Substitutions in a minibinder against a GIY-YIG nuclease

The starting design was a helical minibinder of 78 residues, modelled with its first and third helices lying against a mostly helical face of the target, a GIY-YIG nuclease from Pseudomonadota. All structures were computed, as was every judgement of whether a substitution strengthened, weakened or maintained binding; nothing was measured.

Target sequence, possibly one domain of the protein: MKRQPTVYILASKGNGTLYTGVTSDLVKRVWQHREELAEGFTKKYSVKTLVWFEQHSTMETAITSEKLIKNWKRAWKIRLIKESNPEWRDLYQEIL

Starting design: DEEEEKEDKKMMNAILDDIDERAAKVGLSKELKEQVKEVREQIKGAKKISNRLFGHFRRVVVASLVELRRREAAAAAQ

Structure prediction before any mutation:
Amino acid sequence: MKRQPTVYILASKGNGTLYTGVTSDLVKRVWQHREELAEGFTKKYSVKTLVWFEQHSTMETAITSEKLIKNWKRAWKIRLIKESNPEWRDLYQEIL
Amino acid sequence: DEEEEKEDKKMMNAILDDIDERAAKVGLSKELKEQVKEVREQIKGAKKISNRLFGHFRRVVVASLVELRRREAAAAAQ
């Protein structure tokens, strides 16, 4: 997968907690979350399954999108995920 | 249900209202103004907000916010 600014959503196991993030290197960032090498919220709550992502041409656009989505109610985040990933598959293998 | 859809439409329109209000102050490209208008009409005419409409709404909002922030920063620097 080509390195591009990317907005992503992680989920915990069992329809649990959602986390919205942004990165310039999705593969490395998701790997860090899966290995629990990133300190903070995702490590504390084991939020590490990649369930949604979107690539952008600029970091400015990615950050703007991430801020918009982060402030959405949970139902809208779930709607966004179900649009492209109705089975809630772990997308990590698909980005390698 | 119908009440949740009405509330979703209300919230979507509020986000578009914010964009229009800011665009009146610092401007927004003709293309984005037309896209905002188109999304508004699609929301109004929809019995149910489809995933396609929701995705289109999201993309237009992000593009508009990026341009508005750039224009607002330029205005503040003067």

The binder's first helix gathered Asp8, Met11, Met12 and Ile15 around the target's Trp76, and a binder loop met the target's Arg79. The third helix ran from the target's Glu83 and Trp72, past Leu68 and Thr64, to Glu60. Each round began from the best design so far and was compared with it.

The first round tried Asp8→Glu. The binder's aspartate had formed a salt bridge with the target's Lys73, and had both hydrogen-bonded to and rested against Trp76. The substitution was expected to reduce affinity. Glutamate kept its hold on Trp76 but paired with Arg79 instead of Lys73. Since the charge was unchanged, the extra methylene probably placed it less favorably.

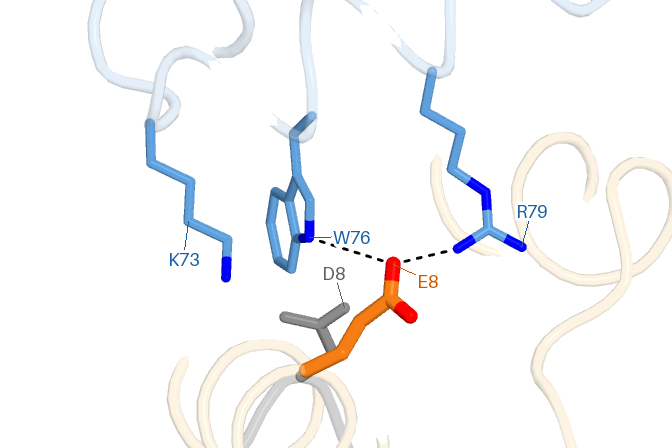
Asp8→Glu beside the target's Lys73, Trp76 and Arg79, with the old side chain gray, the new one orange and target residues blue. Dashes in these pictures mark polar contacts in a single prediction; the text counts only contacts that most of the models share.

Round two combined Ile49→Trp and Phe54→Tyr. The binder's Ile49 had leaned on the target's Arg79 and hydrogen-bonded to it through the backbone, while Phe54 had touched Trp72, Trp76 and Arg79. The pair scored below the starting design. Tryptophan reached Trp76 and Arg79 without the backbone bond, tyrosine lost Arg79, and so did the hydrogen bond from the binder's Asn51. Added bulk may have displaced the arginine, though neither substitution could be blamed alone.

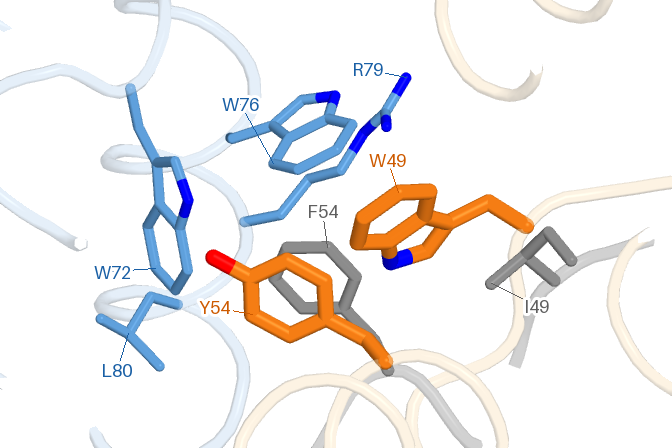
Ile49→Trp and Phe54→Tyr with the target's Trp72, Trp76, Arg79 and Leu80.

Next came Val66→Asn, replacing a binder valine that sat against the target's Glu60, Thr61 and Thr64. This was expected to hurt considerably. Asparagine still touched Glu60 and hydrogen-bonded to Thr61, but left Thr64. One hydrogen bond was probably poor payment for taking an amide out of water and giving up a close nonpolar fit.

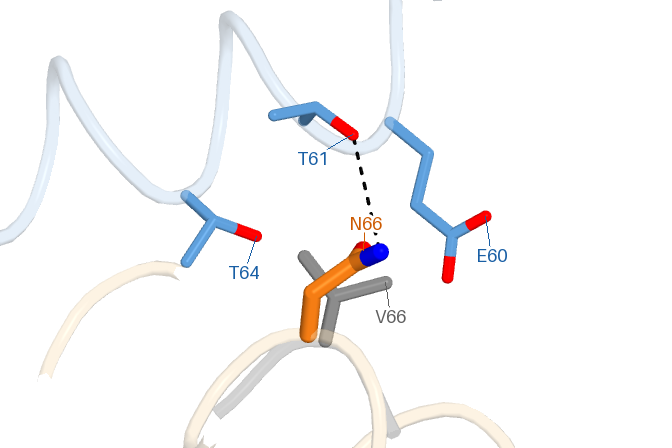
Val66→Asn with the target's Glu60, Thr61 and Thr64.

In round four, Ile49→Ala trimmed the binder side chain that lay along the target's Arg79. Predicted affinity was essentially unchanged. Alanine gave up that contact but retained the backbone hydrogen bond, suggesting that the isoleucine side chain contributed little.

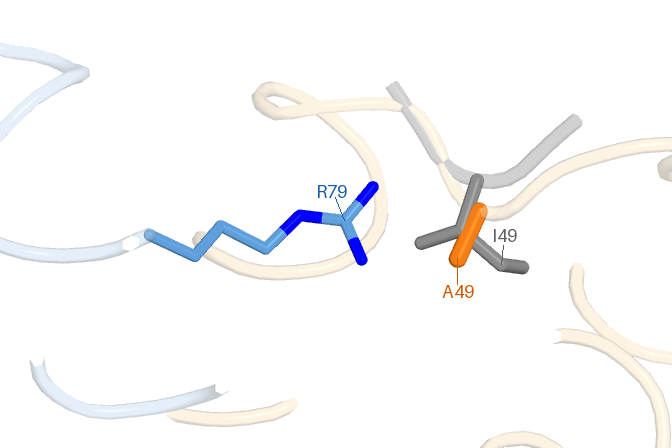
Ile49→Ala beside the target's Arg79.

Round five made Arg70→Gln, where the binder's arginine had lain against the target's Glu60 in a salt bridge. The variant scored below the best design so far. Glutamine hydrogen-bonded to Glu60, but a neutral amide presumably could not replace the attraction between opposite charges.

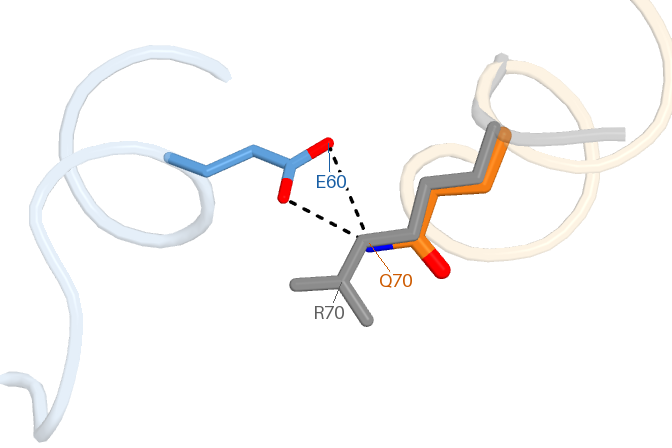
Arg70→Gln beside the target's Glu60.

Round six paired Asp8→Glu with Ile49→Asn, changing the binder's partner for the target's Lys73 and Trp76 along with its loop contact to Arg79. Together they were expected to hurt. Glu8 again traded Lys73 for Arg79, this time also losing the hydrogen bond to Trp76. Asn49 kept only the backbone bond, and the binder's Asn51 let go of Arg79. Glu8 had been unfavorable alone, so it might account for the loss.

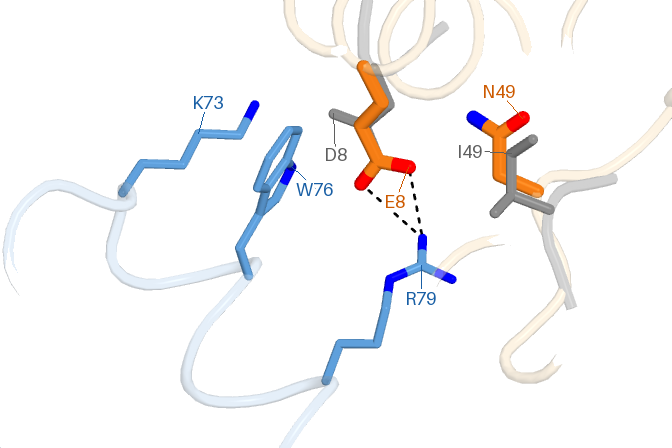
Asp8→Glu and Ile49→Asn with the target's Lys73, Trp76 and Arg79.

Arg69→Lys and Arg70→Glu followed together. These binder arginines had supplied, respectively, a hydrogen bond to the target's Thr64 and the salt bridge to Glu60. The combination was expected to reduce affinity. Lysine only grazed Glu60 and Thr64, while the new glutamate brought a negative charge close to Glu60. Repulsion was a likely cause, although the two effects were not separated.

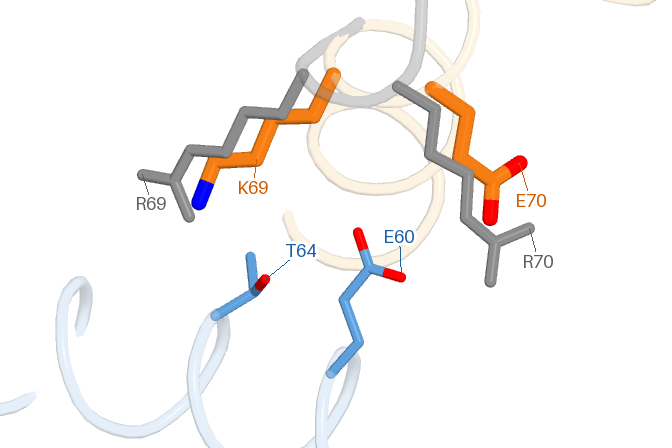
Arg69→Lys and Arg70→Glu with the target's Glu60 and Thr64.

Round eight introduced Asp8→Tyr and Phe54→Trp. The binder's aspartate had engaged the target's Lys73 and Trp76, and its phenylalanine Trp72, Trp76 and Arg79. This design scored below the best design so far. Tyrosine lay against Trp76 and Arg79 without the aspartate's polar bonds, and tryptophan touched only Trp72. The binder's Met12 also lost Trp76, and Ile49 and Asn51 loosened from Arg79, as though the larger rings had together crowded the patch.

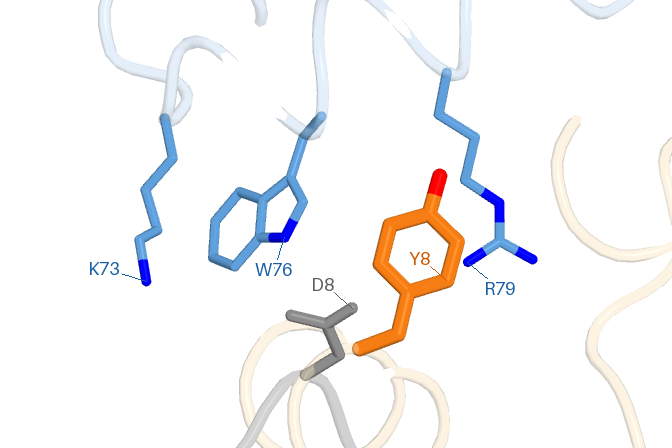
Asp8→Tyr with the target's Lys73, Trp76 and Arg79.

Round nine tested Arg58→Ile. The binder's arginine had reached past the target's Trp72 and Leu80 to a salt bridge with the target's Glu54. Affinity was expected to fall sharply. Isoleucine touched Leu68 and Trp72 but lost the other partners. A short, branched hydrocarbon probably lacked both the reach to fill this site and a polar tip for the glutamate.

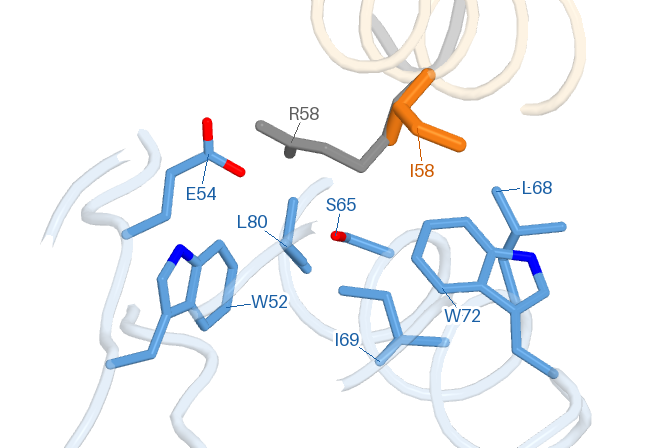
Arg58→Ile among the target's Trp52, Glu54, Ser65, Leu68, Ile69, Trp72 and Leu80.

Met11→Phe, in round ten, altered one of the binder residues resting on the target's Trp76. It was expected neither to help nor to hurt. Phenylalanine met the same tryptophan and found no further partner, so the ring apparently offered little that methionine had not.

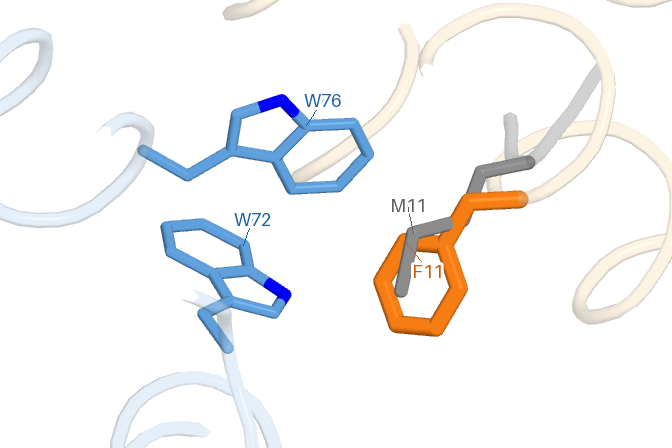
Met11→Phe with the target's Trp72 and Trp76.

Round eleven made Val62→Asn, at a binder position in contact with the target's Thr64 and Ser65. The change was expected to hurt. Asparagine stayed against Ser65 and hydrogen-bonded to its backbone, but lost Thr64. Although both target residues were polar, the spot seemed better served by valine's branched nonpolar shape.

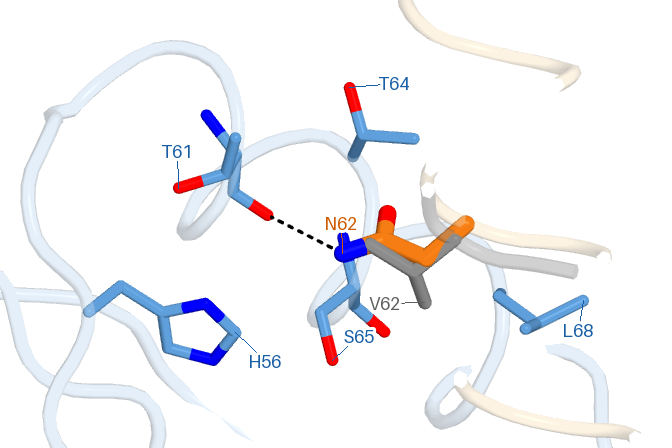
Val62→Asn with the target's His56, Thr61, Thr64, Ser65 and Leu68.

In round twelve, Leu65→Ile replaced a binder leucine that lay against the target's Thr64. The isomer scored below the original. It still touched Thr64, but the binder's Val61 lost contact with the target's Leu68. Branching nearer the backbone may have shifted how the helix sat, and isoleucine is also less favorable in helices than leucine.

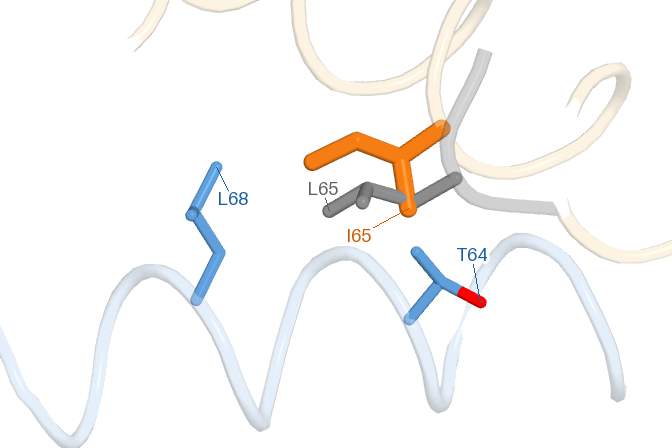
Leu65→Ile with the target's Thr64 and Leu68.

Round thirteen joined Asp8→Glu and Arg70→Glu, at the binder residues that had bridged to the target's Lys73 and Glu60 at opposite ends of the interface. The pair was expected to reduce affinity greatly. The binder could not be placed reliably, so no new contacts could be read. Earlier rounds suggested that disturbing both salt bridges at once was the cause.

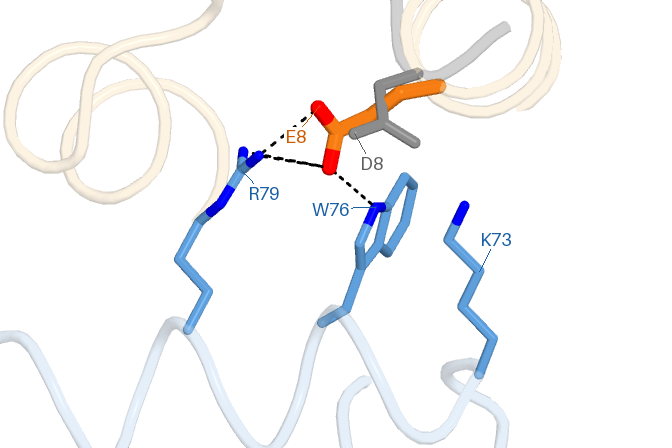
Asp8→Glu with the target's Lys73, Trp76 and Arg79.

Round fourteen returned to the binder loop with Ile49→Val, shortening the side chain that touched the target's Arg79. The design scored level with the best design so far. Like alanine, valine retained only the backbone hydrogen bond, which again seemed sufficient.

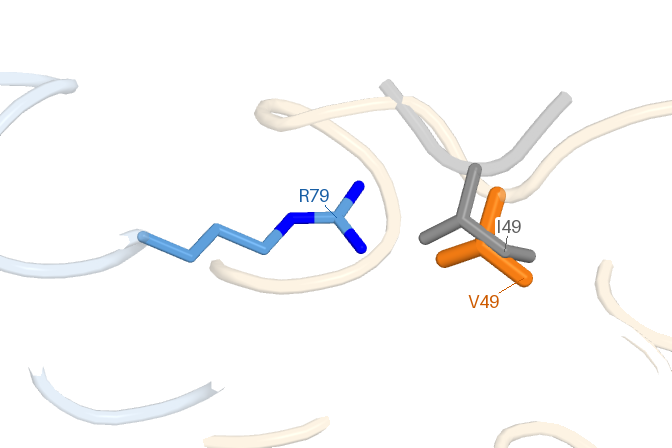
Ile49→Val beside the target's Arg79.

Val62→Ala came in round fifteen, cutting back the binder's valine against the target's Thr64 and Ser65. It scored far below the best design so far, and the modelled complex was too uncertain to interpret. Taken with the asparagine result, this suggested that the position needed enough nonpolar bulk to seat the helix.

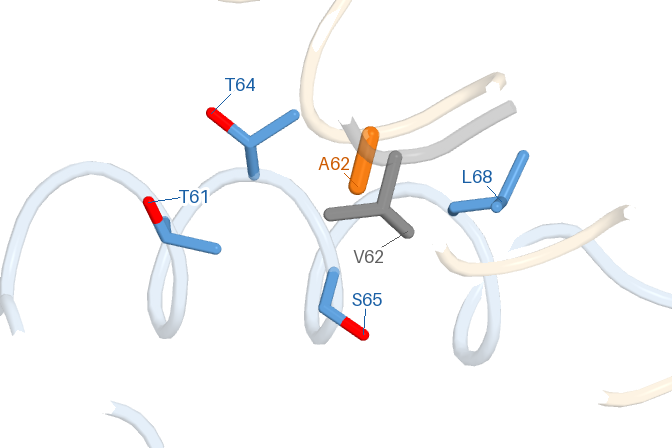
Val62→Ala with the target's Thr61, Thr64, Ser65 and Leu68.

Round sixteen combined Met11→Glu and Gly55→Val. The binder's methionine had rested on the target's Trp76, while its glycine had no consistent partner. The pair was expected to enhance affinity, and both substitutions were carried forward. Glu11 kept the Trp76 contact and lay against Lys73 in a new salt bridge. Val55 made no consistent contact either, and the binder's Arg58 lost the target's Leu80. The gain could have come from the charge pair, from a helix steadied by removing a flexible glycine, or from both.

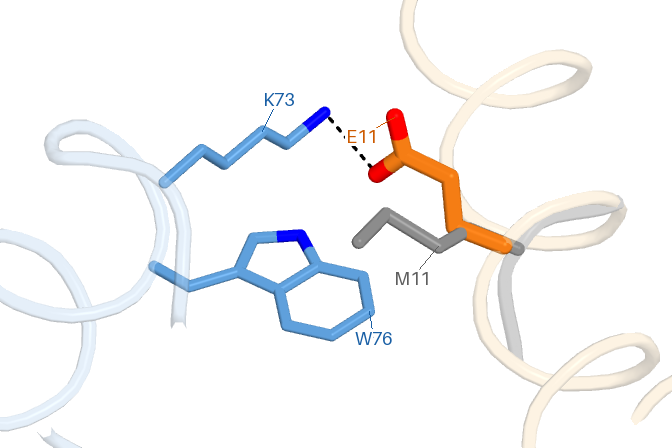
Met11→Glu with the target's Lys73 and Trp76.

On that new background, round seventeen tried Arg58→Tyr. Here the binder's arginine had bridged to the target's Glu54 and touched Ile69 and Trp72. The substitution was expected to help, and this became the best design so far. Tyrosine nestled among the target's Trp52, Glu54, Ser65, Leu68, Ile69, Trp72 and Leu80, hydrogen-bonding to Glu54 and Ser65. Elsewhere, the binder's Glu5 and Asp8 gained salt bridges to the target's Arg79, while its Val62 lost Thr64. The ring probably filled this largely hydrophobic pocket better than arginine, and its hydroxyl supplied the polar tip that isoleucine had lacked.

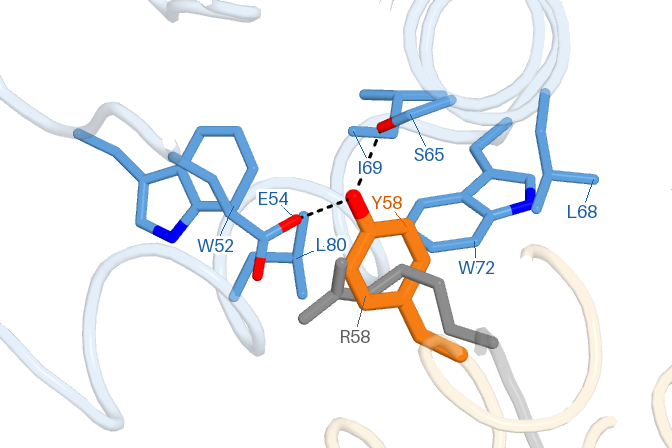
Arg58→Tyr among the target's Trp52, Glu54, Ser65, Leu68, Ile69, Trp72 and Leu80.

Round eighteen made Arg69→Pro, removing the binder side chain that hydrogen-bonded to the target's Thr64. Predicted affinity stayed about the same, and the substitution was not kept. Proline had no regular partner, the binder's Leu65 lost Thr64, and Arg70 lay less closely against Glu60. The contacts did not explain why these losses, and a residue that usually disrupts helices, were tolerated.

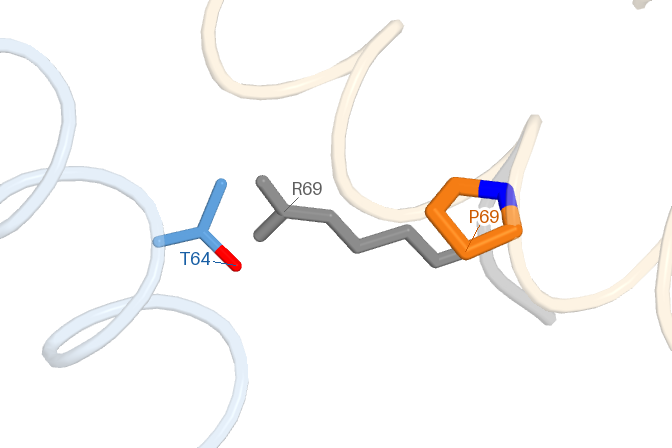
Arg69→Pro beside the target's Thr64.

Round nineteen tried Ile49→Thr, where the binder's isoleucine still met the target's Arg79 through side chain and backbone. It scored about even with the best design so far and was not adopted. Threonine kept the backbone bond and added another hydrogen bond to Arg79, but the binder's Glu5 and Asp8 lost their salt bridges to it. The arginine seemed simply to have exchanged partners.

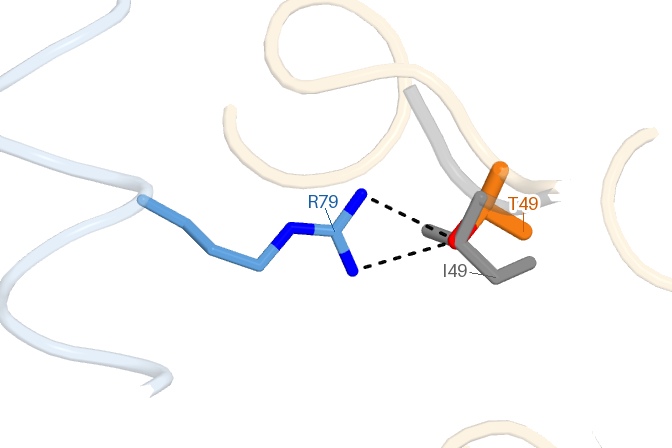
Ile49→Thr beside the target's Arg79.

The best design overall came from round seventeen and carried Met11→Glu, Gly55→Val and Arg58→Tyr. It scored far above the start, with a confidently predicted interface. In this model the binder's Val55 touched the target's Leu80 and Glu83, and its Arg59 formed a salt bridge with the target's Glu54.

Final design: DEEEEKEDKKEMNAILDDIDERAAKVGLSKELKEQVKEVREQIKGAKKISNRLFVHFYRVVVASLVELRRREAAAAAQ

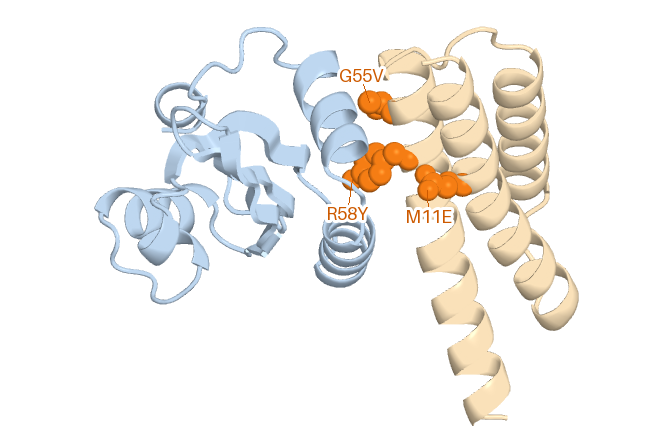
The whole final complex, with the target pale blue, the binder pale orange and the side chains that differ from the start as orange spheres.

For this target, the predictions favored a long side chain with a polar tip at binder position 58, best of all tyrosine, filling the pocket by the target's Trp72 and bonding to its Glu54 and Ser65. Further along, they favored the binder's Val62, Leu65 and Val66 against the target helix carrying Thr61, Thr64 and Ser65. Asparagine at 62 or 66, alanine at 62 and isoleucine at 58 or 65 were all changes to avoid.

Around the target's Trp76, the predictions favored keeping the binder's Phe54, though larger rings there were tried only alongside other substitutions. Glu11 and Val55 were favored as a pair. Binder position 49 accepted small side chains that preserved its backbone bond to the target's Arg79, and position 69 tolerated losing its hydrogen bond. At the two ends of the interface, the predictions favored matched charges, with the binder's short Asp8 facing the target's Lys73 and its Arg70 facing Glu60, and they disfavored lengthening the former or removing the positive charge from the latter.